Target, a DUF4364 family protein: MEQEEIVLCGSSAYTKKFYLNPLFNGLPEGIKEDLNILCVLYTEDIGGTLQLIFDKKGTLNFRTECEDGDFFYDEIGSVLKIKQMQREKTELFESLEMYYRVFFLGEEFTEDKED

Starting minibinder: SPHLTKAERRERRRLRLLHIYNIRLAAEEGNASEAALARLAELEAEDAESEVEFTEEELEEIKEAAERVMRLFFRKFARRRARLQ

Computed backbone of the complex, before any changes:
Amino acid sequence: MEQEEIVLCGSSAYTKKFYLNPLFNGLPEGIKEDLNILCVLYTEDIGGTLQLIFDKKGTLNFRTECEDGDFFYDEIGSVLKIKQMQREKTELFESLEMYYRVFFLGEEFTEDKED
Amino acid sequence: SPHLTKAERRERRRLRLLHIYNIRLAAEEGNASEAALARLAELEAEDAESEVEFTEEELEEIKEAAERVMRLFFRKFARRRARLQ
């Protein structure tokens, strides 16, 4: 169970709710707000659900789903929107991966990202 | 858990201490929500029950590691947030 996938946060168009995994309550408040906005905008635009999930290596992945019978879910729009978010927020996601690797996986702090 | 080695127990405590120092640093800068402070209290309670012992030097090294990561995160994202407000 330890070092399996860990959900960072998510949003659902069906419940109209965002959630943040309490294990990450120590993140800076501005980052938590940015994650909230990002996820809600995705599900408002595309529908379905979105989860941001850390895998065992500390890579942040986007998982999308739709309920059975949701014929209006835009699968192509989902892929394009996720690529857009990854491009626009590259620095945020890379910083979150570093945070997770140091604080959750115990990896040695490196400066490859900045210096 | 009775299945953890000594090294694994030490690493679990080290990771917990990194989180504790991370939240304390945020609180000192006025950047800790009530949820973050509640998480801190949970972590501190868990740490008080730990059988693992660290020297003062080891504790200082762990604190310094958390400070380095926290300074990079806060500096980078605090500047961006201030401009958006």

All structures and effects described here are computed, and none rests on a binding measurement.

## Mutant 1: I23V+A36E

I23V+A36E is expected to hurt, so the starting design remains the template, the best design so far. Binder I23 in helix 1 rests against target G26, while binder A36 in helix 2 only grazes target N25. The mutant cannot be placed reliably on the target, and the two effects cannot be separated.

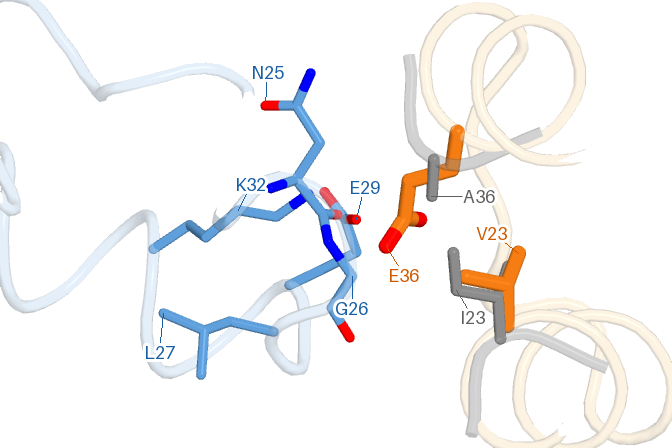
I23V and A36E, with the mutant laid onto the template's pose, showing old side chains in gray, new ones in orange and target residues including N25, G26 and E29 in blue. Each close-up shows one of several predicted models, with close polar atoms joined by dashes; the discussion ignores those that don't recur across predictions.

## Mutant 2: F73L

Predicted affinity increases greatly with F73L, and this mutant becomes the template. In helix 3, the phenylalanine lies against target S95 and Y99, whereas the leucine meets target P28 and I31. A smaller, branched side chain probably fits this nonpolar patch better than a rigid ring.

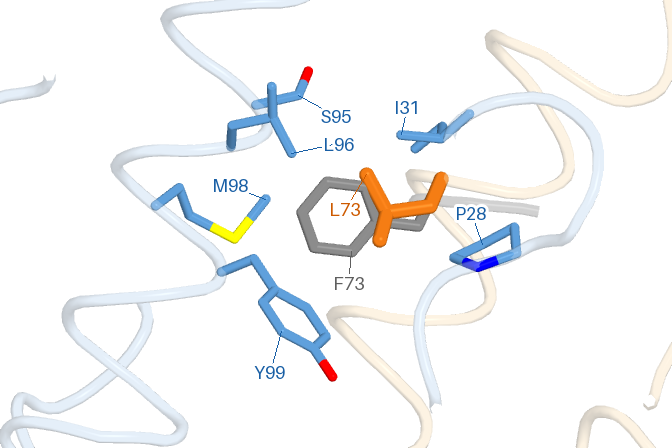
F73L among target P28, I31, S95 and Y99.

## Mutant 3: L18G+S33T

L18G+S33T is computed to be highly unfavorable. In the template, L18 in helix 1 contacts target F103, and loop residue S33 hydrogen-bonds to target E29. No dependable binding mode emerges for the mutant. Glycine removes the packing side chain and may loosen the helix, although the threonine could also contribute.

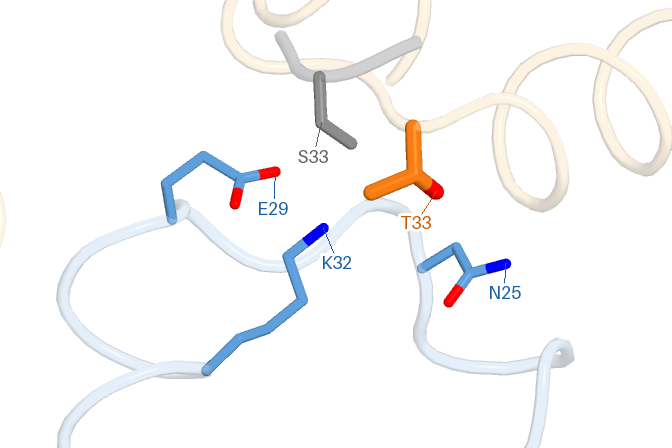
S33T near target N25, E29 and K32.

## Mutant 4: E11H+V69M

E11H+V69M leaves predicted affinity about the same and is not kept. Binder position 11 loses a marginal contact. Binder V69 touches target M98, V102, F103 and F109, while methionine meets target V102, E108 and F109. The binder shifts, giving up helix 1 packing on target F103 and F104 but gaining a salt bridge from its R14 to target E108, which may compensate.

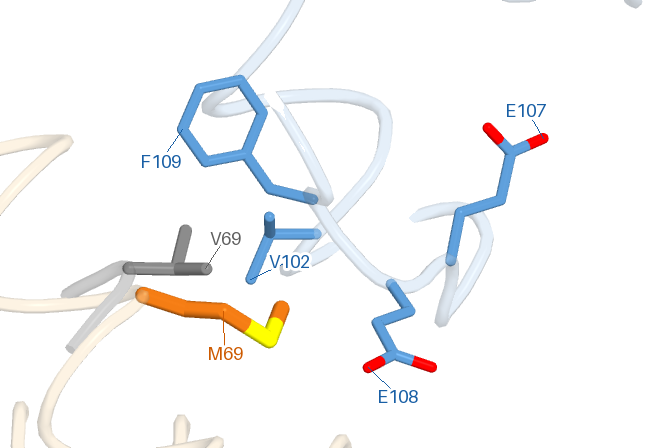
V69M near target V102, E108 and F109, with the template laid onto the new pose.

## Mutant 5: L18E+S33N

Predicted affinity decreases sharply with L18E+S33N. The replaced residues contact target F103 and E29, respectively, and the mutant's placement is too uncertain to assign new contacts. A carboxylate beside the phenylalanine ring is plausibly costly, but its effect is not isolated.

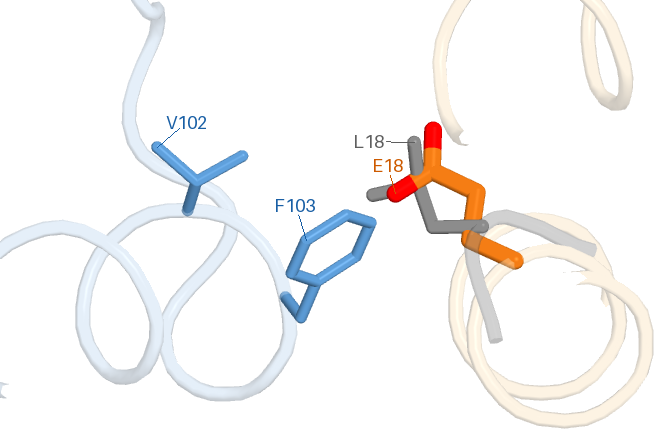
L18E beside target V102 and F103.

## Mutant 6: H19S+A66L

H19S+A66L is expected to hurt severely. Binder H19 hydrogen-bonds to the backbone of target F103 and lies against target F103 and F104, while binder A66 also touches target F103. The mutant yields no trustworthy complex. Serine may be too short to replace histidine, leucine may crowd the alanine's space, or both.

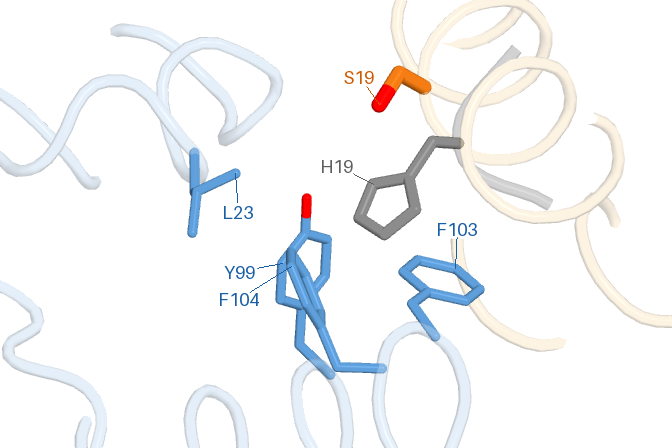
H19S near target Y99, F103 and F104.

## Mutant 7: I23Q+R39V

A large decrease in predicted affinity follows I23Q+R39V. Binder I23 and R39 rest on target G26 and L23, respectively, and neither replacement holds a lasting contact. Binder H19 also loses its hydrogen bond and packing with target F103, suggesting that the disturbance spreads beyond the substituted sites.

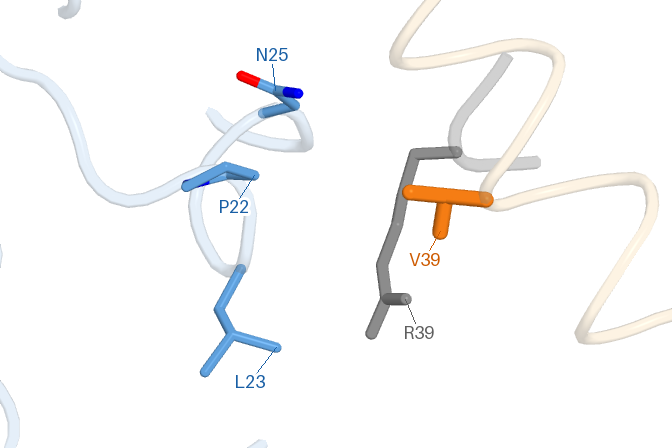
R39V near target P22, L23 and N25.

## Mutant 8: N22G+K76I

N22G+K76I is computed to be highly favorable, and both substitutions enter the template. Binder N22 hydrogen-bonds to target Y99 and the backbone of target G26, whereas glycine merely brushes target F103. In helix 3, K76 forms a salt bridge with target E91 and a hydrogen bond with target S95; isoleucine instead nestles against target I31, E91 and L92.

The binder loop also gains hydrogen bonds, from N31 to target E29 and from S33 to target K32. Nonpolar packing and a better seated loop may outweigh the lost polar bonds, but neither substitution can be credited alone.

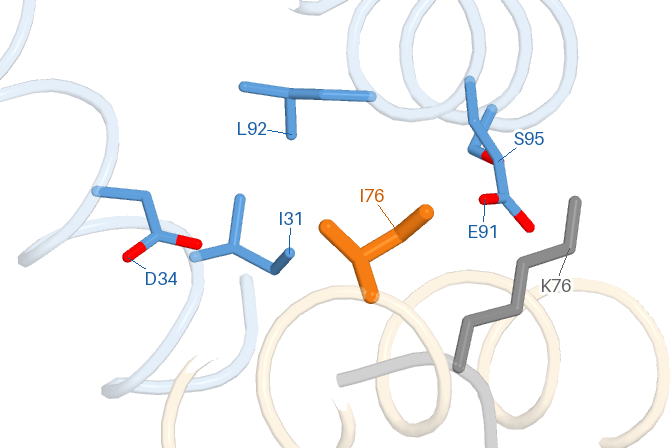
K76I among target I31, E91, L92 and S95.

## Mutant 9: L18I+I76Y

With L18I+I76Y, predicted affinity decreases. Binder L18 reaches target V102 and F103, but isoleucine reaches only the latter. Tyrosine keeps the partners of binder I76 and adds a hydrogen bond to target D34, while binder A66 parts from target F103. Reduced packing around that phenylalanine may cost more than the new bond returns.

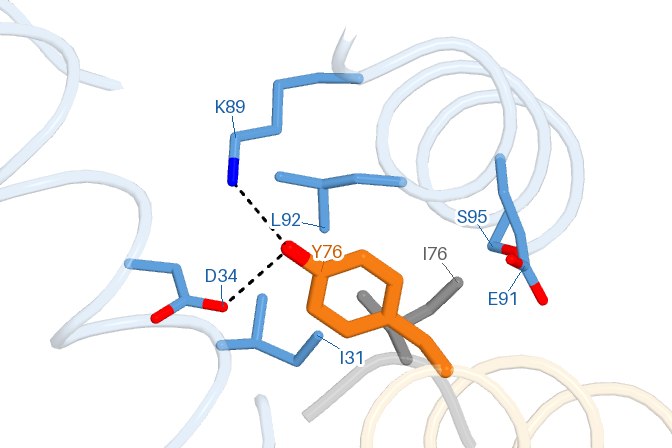
I76Y among target I31, D34, E91 and L92.

## Mutant 10: N31E+F77V

N31E+F77V is expected to help, and the pair is carried forward. The glutamate preserves the binder loop's contact with target P28 and its backbone pairing with target E29, and adds hydrogen bonds to the backbone of target E29 and G30. Backbone NH groups at the start of a helix, as here, are natural partners for a carboxylate. Valine retains the contacts of binder F77 with target G30 and I31, but not P28. Either substitution could account for the gain.

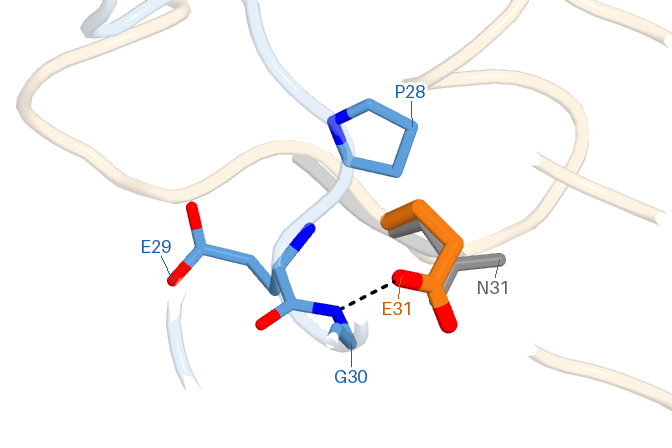
N31E beside target P28, E29 and G30.

## Mutant 11: R14T+R68H

R14T+R68H is computed to be roughly neutral, so the template stands. Binder R68 leans on target F109, whereas histidine only skims target M98. Binder position 14, previously at the fringe, now meets target F109, as do binder L18, I62 and A65. These gains may be offset by the loss of both hydrogen-bond partners of binder S33.

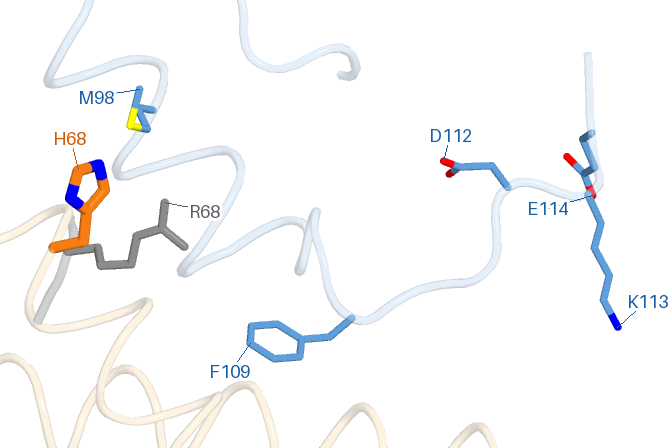
R68H near target M98 and F109.

## Mutant 12: L18V+I23K

L18V+I23K is computed to be unfavorable. The shorter valine keeps target F103 but loses target V102, and lysine fails to maintain the contact of binder I23 with target G26. The binder shifts, and its S33 disengages from target E29 and K32. Weaker nonpolar anchoring of helix 1 is a possible cause.

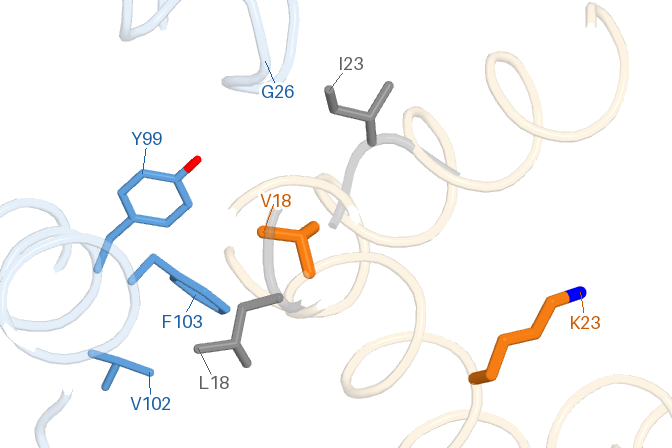
L18V and I23K near target G26, V102 and F103.

## Mutant 13: I76L+V77I

Little change in predicted affinity accompanies I76L+V77I, which is not adopted. Leucine keeps the contacts with target I31, E91 and L92, and isoleucine adds target P28 to G30 and I31. This stretch of helix 3 appears tolerant of similar aliphatic side chains.

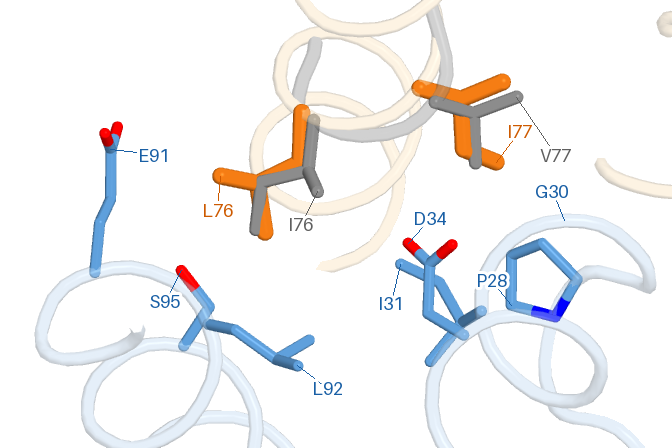
I76L and V77I among target P28, G30, I31, E91 and L92.

## Mutant 14: R14H+R80K

R14H+R80K is expected neither to help nor to hurt, and is set aside. Binder position 14 loses a faint contact with target G106. Lysine preserves the salt bridge of binder R80 to target D34, adding another to target E33 and a hydrogen bond to the backbone of target G30. The contacts do not explain why these additions bring no net benefit.

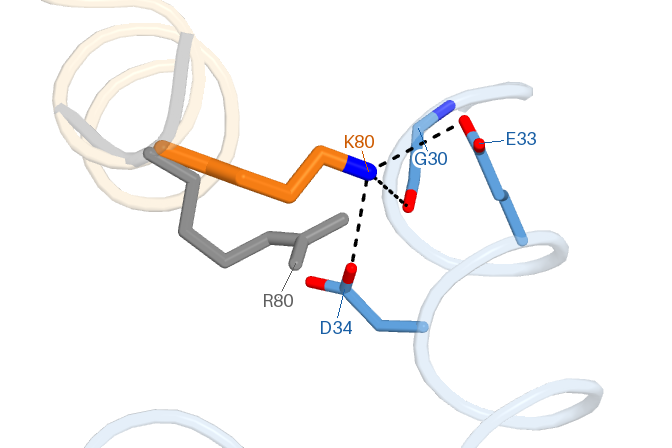
R80K near target G30, E33 and D34.

## Mutant 15: H19R+L72V

Predicted affinity holds about level with H19R+L72V, leaving the template unchanged. Arginine reproduces the histidine's hydrogen bond to the backbone of target F103 and its packing against target F103 and F104, probably because it also combines reach with a hydrogen-bond donor. Valine keeps the contact of binder L72 with target M98 but loses target F109.

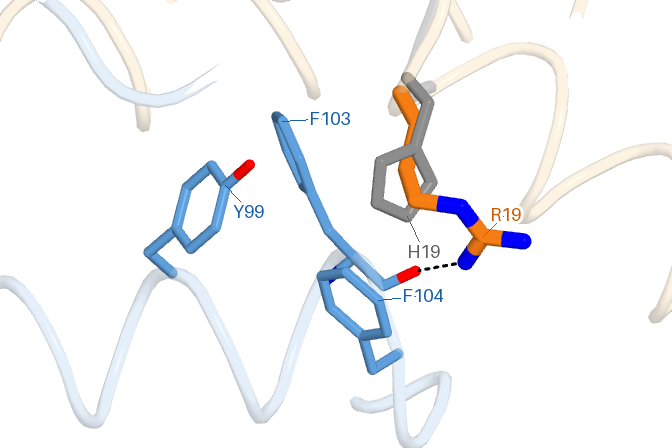
H19R beside target Y99, F103 and F104.

## Mutant 16: E31L

E31L is computed to be about neutral and is not retained. Leucine gives up the side-chain hydrogen bonds to target E29 and G30, yet keeps the contact with target P28 and the backbone pairing with target E29. The glutamate's extra bonds therefore seem dispensable, which cautions against crediting them for the gain in mutant 10.

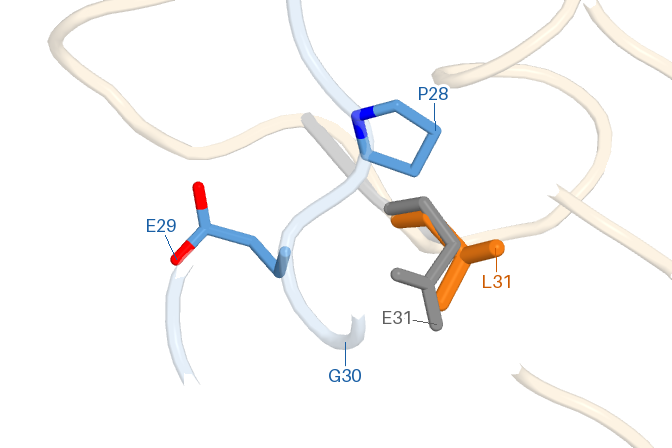
E31L beside target P28, E29 and G30.

## Mutant 17: V69I

V69I has no appreciable effect on predicted affinity. Both side chains touch target M98, Y99, V102, F103 and F109, although binder L72 loses its contact with the last of these. The patch seems to accommodate the extra carbon without rewarding it.

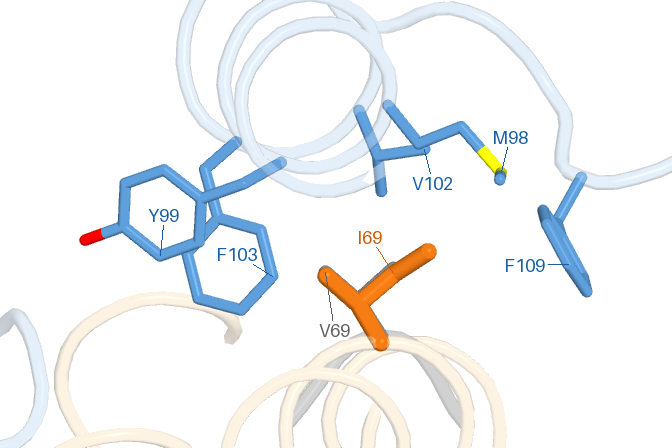
V69I among target M98, Y99, V102, F103 and F109.

## The best design and what the predictions favor

The best design is mutant 10, which carries N22G+N31E+F73L+K76I+F77V. Its predicted affinity is far above that of the starting design, and its interface is modelled with confidence.

Final sequence: SPHLTKAERRERRRLRLLHIYGIRLAAEEGEASEAALARLAELEAEDAESEVEFTEEELEEIKEAAERVMRLLFRIVARRRARLQ

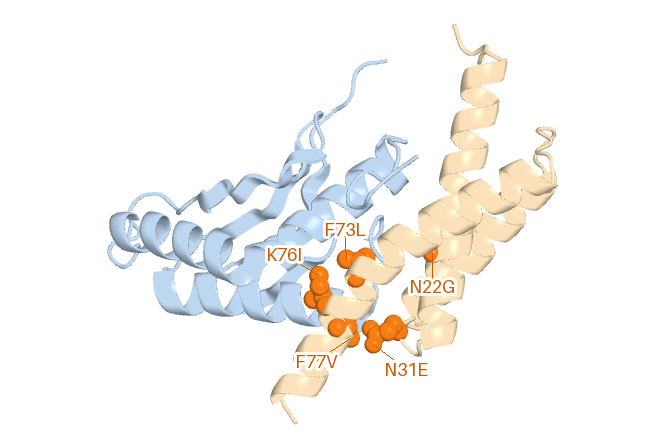
The final complex, with the target in pale blue, the binder in pale orange and side chains that differ from the start as orange spheres.

The predictions favor an aliphatic face on binder helix 3. Leucine at position 73 has the clearest support, and in the final model it spans target P28, I31, S95 and Y99. Isoleucine or leucine at binder position 76 and valine or isoleucine at 77 extend the packing on target I31. Valine or isoleucine at binder position 69 covers the patch around target V102 and F103. At the edge, binder R79 and R80 pair with target E91 and D34, and lysine also serves at 80.

In binder helix 1, the predictions favor leucine at 18 and histidine or arginine at 19, both against target F103, with isoleucine at 23 against target G26. Glycine at 22 is favored in combination with I76. The binder loop holds target E29 through S33 and the backbone of position 31, where glutamate and leucine fare alike.

The predictions argue against phenylalanine at binder position 73, against replacing L18 or I23, and against H19S+A66L. Apart from the first, these warnings come from paired substitutions, so each residue's share remains uncertain. Extra hydrogen bonds and salt bridges do not reliably raise predicted affinity, and well-fitted nonpolar packing appears to matter more.